# Designing a minibinder for a DjlA domain protein

The target is the co-chaperone DjlA N-terminal domain-containing protein from unclassified Flavobacteriales.

Target sequence: MEKQTNLSPLHCIFFIFQSFAYTTDGVLAEEEKKMIGNAMFRWTGSDEKQTRTIIQETLTWGQENIKTIKEQVETMISMIEFLKTQESFDLKKREYFLMDIRNIARSDGKFLDAEKKWHDMMSKQLGVEIKISGETDNAIQESLEKVEKRKIGFRR

Starting binder: NSDDMTLKQFIALFIEETELKIEEAEEEGKSEEYIQKRKDYLEDLEDFFDSVPDDVPFDSYNQ

Computed backbone of the complex, before any changes:
């Protein structure tokens, strides 16, 4: 049985930033690493030592505990739900979190439609008011249907 | 259950984004190694998607 670690909200925020970038790209580009590091520097209140500590502890934990993409996605979801229970993760911090997700998604110079859908879904889950809602729900359903149809109609 | 998405819907977003990233990588002329690594991740995502029942809520891990 692996040792249970009590990851702080800051560890969870970094894990989610990293997981989002990692899952969508398969490898963290240097630009993405820089963007995530800068975001964490802001989240620690410009505390370089704490920033390095949070990043290192989270990476070490991840290397020992996350072996598959399934585990990474499941952990990401669990950490989002954990953050939702934290009183310190208030509306203003949720807005900052979403801004940082948007900035990380654009680190390669493009904002893909799927990244926008993910961002908008996260806004809804966090209870942050956004201008894009009904159209986002339809787009998410379309993505599900495309994946399901591909399994039926695939020729390879 | 307040309009929350299903777990399959959540995973489908990552699958679509990975497919778009692969398409971009091919158009940009990235190496075959770069592209294949992302195709391997796509396969892992698709395996995960197939393993999840259709009606599992996104927040099922918050039990």
């Amino acid at each position: 049985m692996e040792k249970q670690t009590n990851l702080s909200p800051l560890h969870c925020i970094f894990f989610i930033f990293q997981s989002f970038a990692y899952t969508t790209d398969g490898v963290l580009a240097e630009e993405e690493k820089k963007m995530i590091g800068n975001a964490m520097f802001r989240w620690t209140g410009s505390d370089e030592k704490q920033t390095r500590t949070i990043i290192q502890e989270t990476l070490t934990w991840g290397q020992e505990n996350i072996k598959t993409i399934k585990e990474q996605v499941e952990t990401m979801i669990s950490m989002i739900e954990f953050l939702k229970t934290q009183e310190s993760f208030d509306l203003k911090k949720r807005e900052y979190f979403l801004m940082d997700i948007r900035n990380i998604a654009r680190s390669d110079g493009k904002f893909l439609d799927a990244e926008k859908k993910w961002h908008d879904m996260m806004s809804k889950q966090l209870g942050v008011e956004i201008k894009i809602s009904g159209e986002t729900d339809n787009a998410i359903q379309e993505s599900l249907e495309k994946v399901e149809k591909r399994k039926i109609g695939f020729r390879r | 259950n307040s309009d929350d998405m299903t777990l399959k819907q959540f995973i489908a977003l990552f699958i679509e984004e990975t497919e778009l990233k692969i398409e971009e990588a091919e158009e940009e002329g990235k190496s075959e190694e770069y592209i294949q690594k992302r195709k391997d991740y796509l396969e892992d995502l698709e395996d995960f998607f197939d393993s999840v029942p259709d009606d599992v809520p996104f927040d099922s891990y918050n039990q």

All structures and outcomes here are computed rather than measured, so they may be mistaken.

## Glutamine in place of Glu16, phenylalanine in place of Arg38

Q: What comes of removing a charge from each of the binder's first two helices?

A: The variant is neither a better nor a poorer predicted binder. Neither design docks convincingly, and the start remains the current lead.

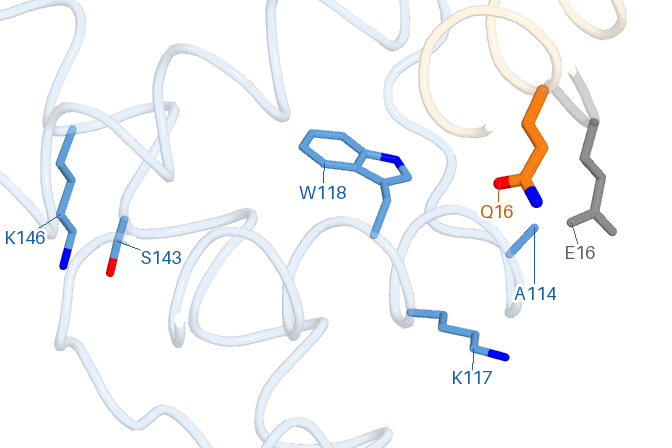
Glutamine in place of Glu16, near the target's Lys117 and Ser143, with old side chains gray, new ones orange and target residues blue. Each close-up shows one of several predicted models, with close polar atoms joined by dashes; some don't hold up in repeat predictions, and the text doesn't count them.

## Arginine in place of Lys21, histidine in place of Tyr41

Q: How do these conservative mutations in helices 1 and 2 fare?

A: They give a far better predicted binder, now the current lead. A credible pose appears, with Arg21 against the target's Asp25 and Phe111. His41 hydrogen-bonds to the target backbone at Thr23 and Gly26, where a compact polar ring plausibly fits well. Either mutation could be responsible.

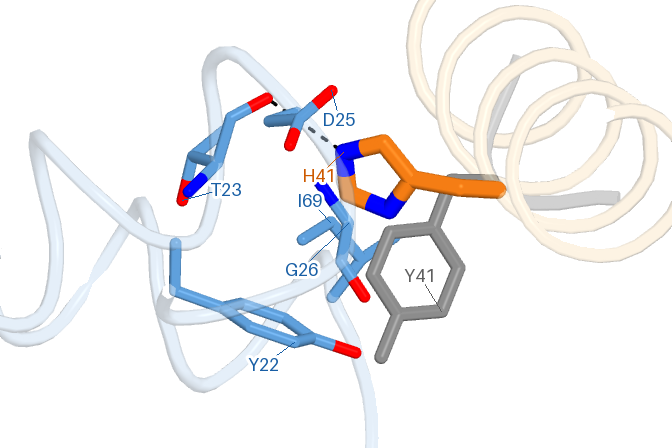
Histidine in place of Tyr41, with the target's Thr23, Gly26 and Ile69.

## Isoleucine in place of Phe10, valine in place of Glu28, tryptophan in place of Phe49

Q: What follows from reshaping two of the binder's aromatic positions and removing an acid?

A: The result is a far poorer predicted binder. The pose shifts, and the smaller Ile10 keeps the target's Trp118 and Met121 but loses Val73 and Ile77. Trp49 gives up the target's Leu144, Val147 and Glu148, while position 28 had little contact to lose.

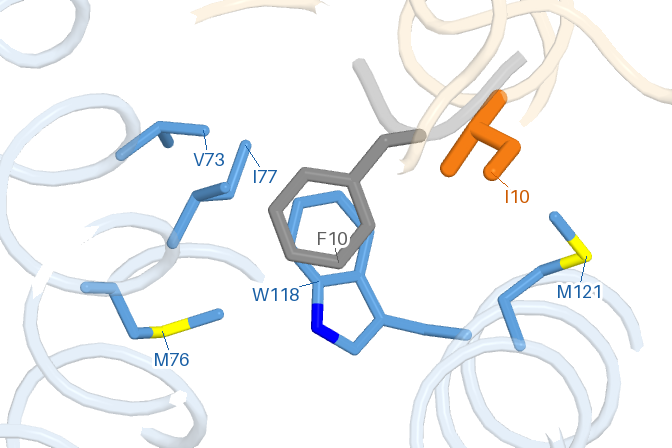
Isoleucine in place of Phe10, with the target's Val73, Ile77 and Trp118.

## Histidine in place of Leu7, isoleucine in place of Phe14, tyrosine in place of Phe48

Q: Can these hydrophobic positions in helices 1 and 2 take other side chains?

A: This variant is a much poorer predicted binder. Ile14 gains the target's Val73 but loses Phe20, Thr24 and Met76, suggesting that it fills the site less well than a ring. Position 7 stays peripheral, and Tyr48 keeps the same partners.

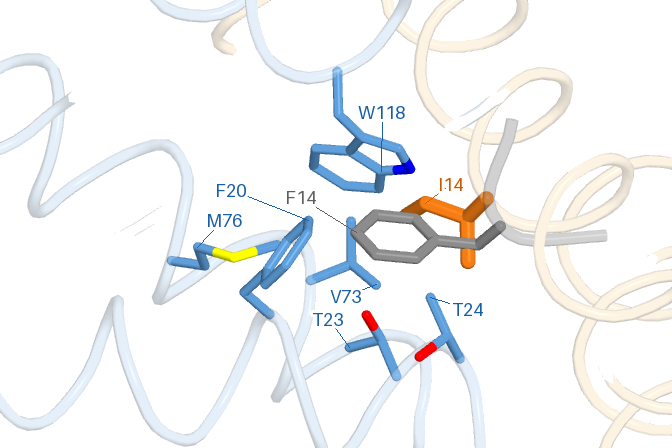
Isoleucine in place of Phe14, with the target's Phe20, Thr23 and Trp118.

## Proline in place of Met5, tryptophan in place of Phe49

Q: What about a stiffer opening loop and a larger ring in helix 2?

A: Together they make a far poorer predicted binder. Pro5 trades the target's Ile140 for Gln125, and Trp49 again comes away from the target's Leu144 and Val147. Lost hydrophobic packing is a plausible cause.

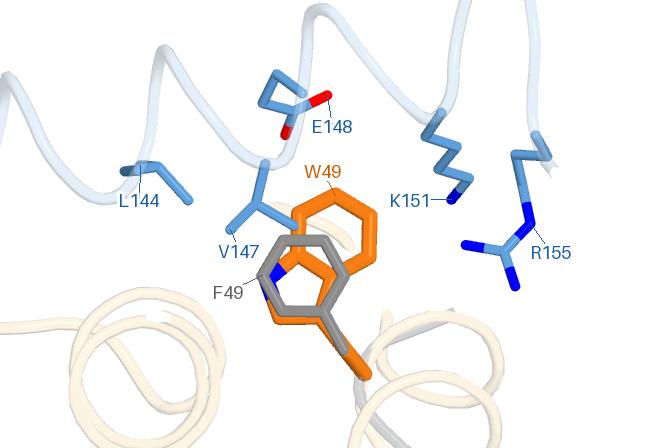
Tryptophan in place of Phe49, with the target's Leu144, Val147 and Glu148.

## Aspartate in place of Glu16 and Glu17, methionine in place of Arg21

Q: How does helix 1 respond to shorter acids and one less positive charge?

A: The design becomes a far poorer predicted binder. Asp16, perhaps too short, loses the salt bridge to the target's Lys117 and the hydrogen bond to Ser143. Asp17 moves from the target's Thr24 to Leu112 and Ala114, and Met21 keeps Asp25 but not Phe111.

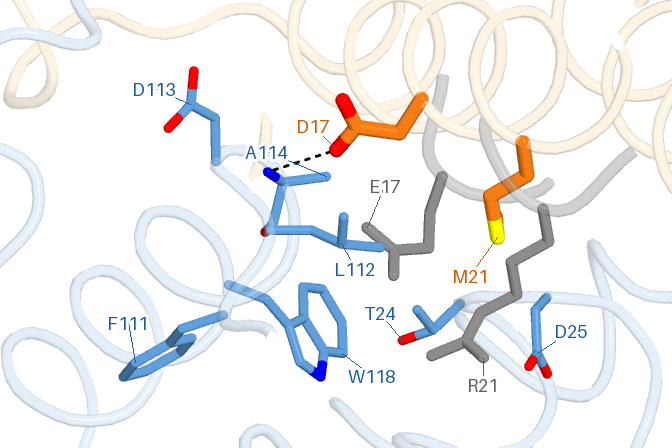
Methionine in place of Arg21 and aspartate in place of Glu17, with the target's Asp25, Phe111 and Ala114.

## Asparagine in place of Asp47, valine in place of Asp59, methionine in place of Asn62

Q: What does a less acidic, more hydrophobic end of the binder bring?

A: A better predicted binder results and becomes the current lead. In helix 3, Asp59 sat near the target's like-charged Glu81, whereas Val59 rests on Met121. Met62 reaches the target's Ile77, Trp118, Met121 and Gln125, and Asn47 stays clear. Less repulsion and more nonpolar contact may outweigh the packing that binder Phe10 loses as the pose shifts.

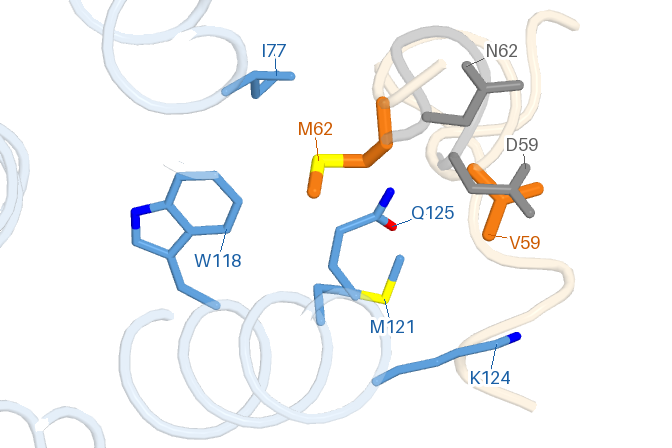
Methionine in place of Asn62 and valine in place of Asp59, near the target's Ile77 and Met121, with the old binder laid onto the new pose.

## Arginine in place of Gln9, lysine in place of Arg21, serine in place of Tyr61

Q: Are these polar contacts in helices 1 and 3 replaceable?

A: The variant is a far poorer predicted binder, with no reliable pose. Gln9 and Tyr61 had hydrogen-bonded to the target's Gln141 and Glu74, respectively. Arg21 had bridged the target's Asp25 and Asp108, which lysine's smaller charged group may do less well.

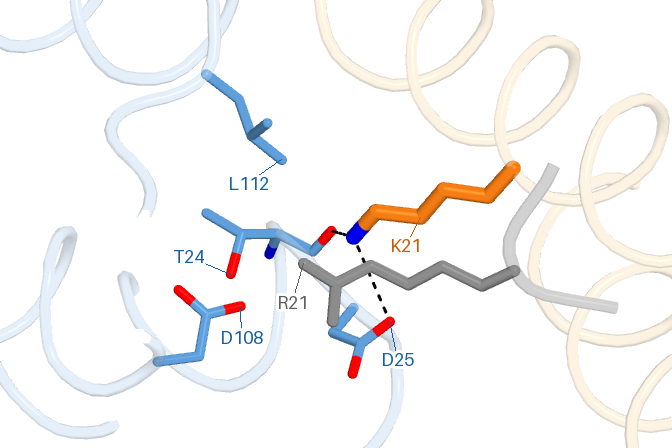
Lysine in place of Arg21, with the target's Asp25 and Asp108.

## Isoleucine in place of Phe14, tryptophan in place of His41, leucine in place of Phe58

Q: What happens when a ring is replaced in each binder helix?

A: Out comes a much poorer predicted binder. The bulkier Trp41 still meets the target's Thr23 and Gly26 but lacks histidine's hydrogen bonds to their backbone. Ile14 only grazes the target, and Leu58 loses the target's Trp118.

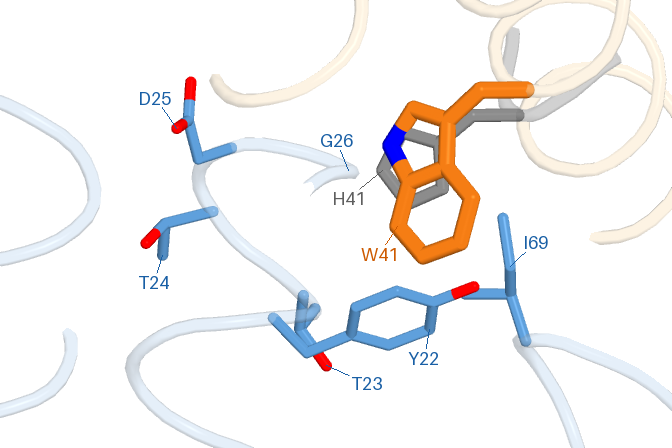
Tryptophan in place of His41, with the target's Tyr22, Thr23 and Gly26.

## Alanine in place of Phe14, tryptophan in place of Glu16, methionine in place of Glu24

Q: What if bulk is redistributed along helix 1?

A: This is a far poorer predicted binder that no longer docks convincingly. Alanine probably cannot cover the target's Thr23, Thr24 and Ala114 as Phe14 did, and tryptophan cannot form Glu16's salt bridge to the target's Lys146. Binder Glu24 had no lasting contact.

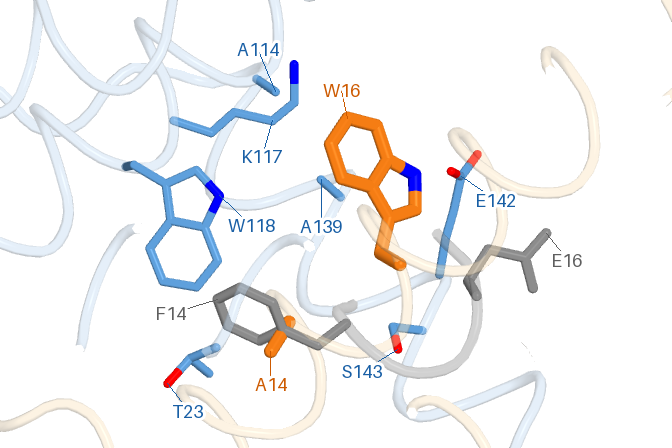
Tryptophan in place of Glu16 and alanine in place of Phe14, with the target's Thr23, Ala114 and Ser143.

## Leucine in place of Ala12, alanine in place of Glu17, lysine in place of Glu19

Q: How does a less acidic helix 1 compare with the current lead?

A: It makes a poorer predicted binder, in a shifted pose. Reversing the charge at position 19 removes a salt bridge to the target's Arg150. Leu12 loses alanine's contact with the target's Ser143 and Leu144, and Ala17 swaps Leu112 for Thr24.

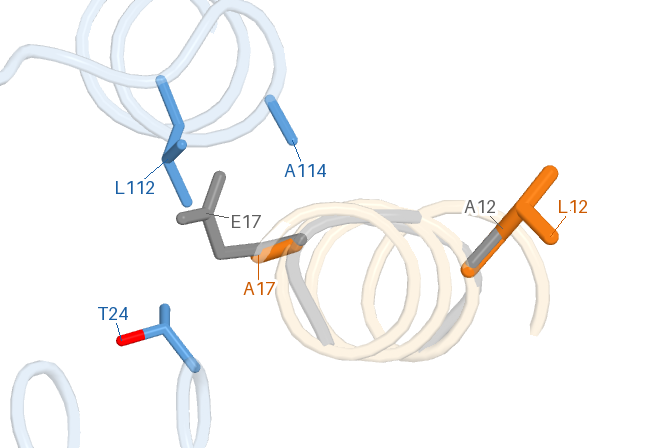
Alanine in place of Glu17 and leucine in place of Ala12, with the target's Thr24 and Leu112 and the old binder laid onto the new pose.

## Asparagine in place of Gln9, valine in place of Leu13, isoleucine in place of Glu16

Q: Do shorter or branched side chains suit helix 1?

A: These yield a far poorer predicted binder. Asn9 loses the hydrogen bond to the target's Gln141, Val13 loses Ala139, and Ile16 touches Lys146 without a salt bridge. Valine and isoleucine also favor helices less, which may contribute.

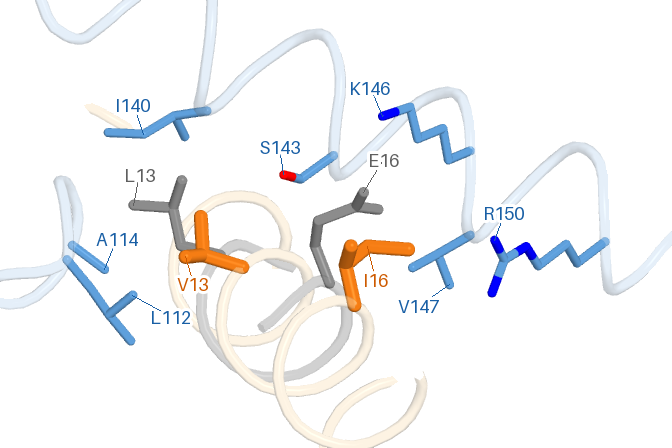
Valine in place of Leu13 and isoleucine in place of Glu16, with the target's Ala114, Ile140 and Lys146.

## Serine in place of Thr18, glycine in place of Arg38

Q: What is the effect of trimming side chains in helices 1 and 2?

A: The trimmed design is a much poorer predicted binder. Ser18 still hydrogen-bonds to the target's Thr24, now backbone to backbone. Gly38 loses the salt bridge to the target's Asp25, offers little packing in return and may loosen its helix.

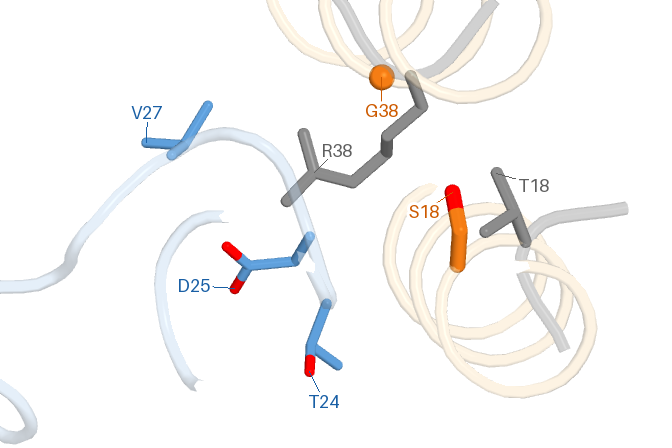
Serine in place of Thr18 and glycine in place of Arg38, with the target's Thr24, Asp25 and Val27.

## Leucine in place of Arg38, tryptophan in place of Phe49, methionine in place of Phe58

Q: How do these hydrophobic replacements in helices 2 and 3 perform?

A: The variant is a better predicted binder and takes over as the current lead. Leu38 exchanges the salt bridge for packing against the target's Gly26 and Val27, so that bridge appears dispensable. Trp49 keeps only the target's Lys151, and Met58 only Met121, while binder Phe14 gains the target's Trp118. Trp49 also appeared in two unsuccessful variants, so its own effect is unclear.

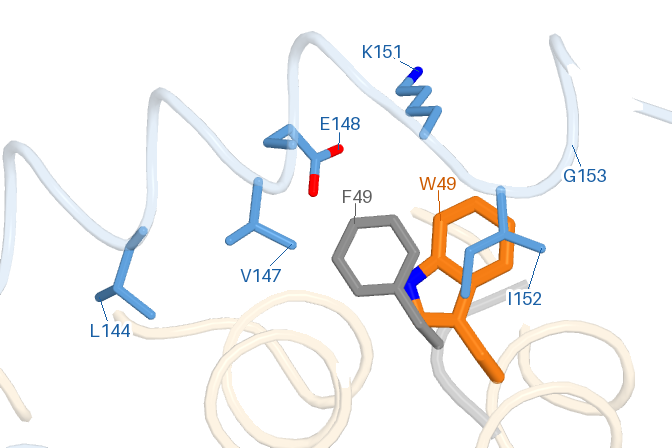
Tryptophan in place of Phe49, with the target's Leu144, Val147 and Lys151.

## Isoleucine in place of Ala12, alanine in place of Asp50, arginine in place of Met62

Q: What follows a mutation in each helix, including a charge near the binder's end?

A: A far poorer predicted binder emerges, without a dependable pose. Met62 had lain on the target's Ile77, Met121 and Gln125, a largely nonpolar patch that probably disfavors arginine. Binder positions 12 and 50 had little or no contact.

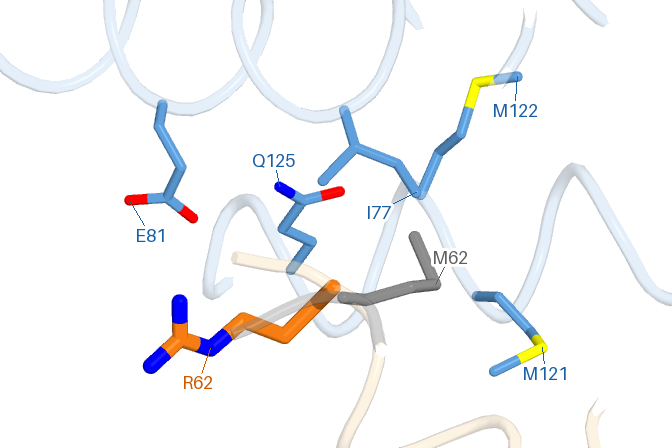
Arginine in place of Met62, near the target's Ile77 and Met121, with the variant laid onto the earlier pose.

## Glycine in place of Glu16, glutamate in place of Ser51

Q: Do these binder positions at the interface's edge matter?

A: The pair gives a far poorer predicted binder. Before and after, position 16 just brushes the target's Ser143, and position 51 its Lys70. Binder Leu38 loses the target's Gly26, but contacts hardly explain so large a drop. Glycine may destabilize helix 1.

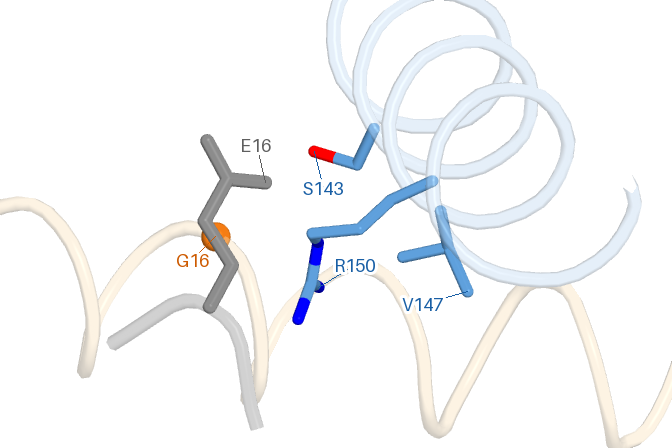
Glycine in place of Glu16, with the target's Ser143, Val147 and Arg150.

## What the target wants

The best design, a far better predicted binder than the start, carries Arg21, Leu38, His41, Asn47, Trp49, Met58, Val59 and Met62.

Final binder: NSDDMTLKQFIALFIEETELRIEEAEEEGKSEEYIQKLKDHLEDLENFWDSVPDDVPMVSYMQ

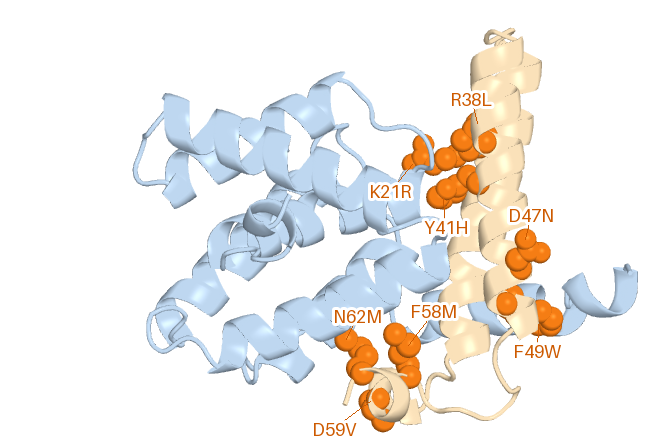
The final complex, with the target pale blue, the binder pale orange and side chains that differ from the start as orange spheres.

The predictions favor hydrophobic cover for the target's Ile77, Trp118 and Met121, supplied by the binder's Phe10, Phe14, Met58 and Met62, with Tyr61 also hydrogen-bonding to the target's Glu74. Binder Leu38 covers the target's Val27, and Leu45 and Phe48 meet its Ile69. Among polar contacts, the models favor arginine at binder position 21, facing the target's Asp25, and histidine at 41, bonding to the backbone of the target's Thr23.

They disfavor smaller side chains at binder positions 10 and 14, glycine within helices, an acid at 59 and a charge at 62. Glu16 also seems worth keeping, despite its slight final contact. Every variant combined mutations, so each of these preferences is an inference.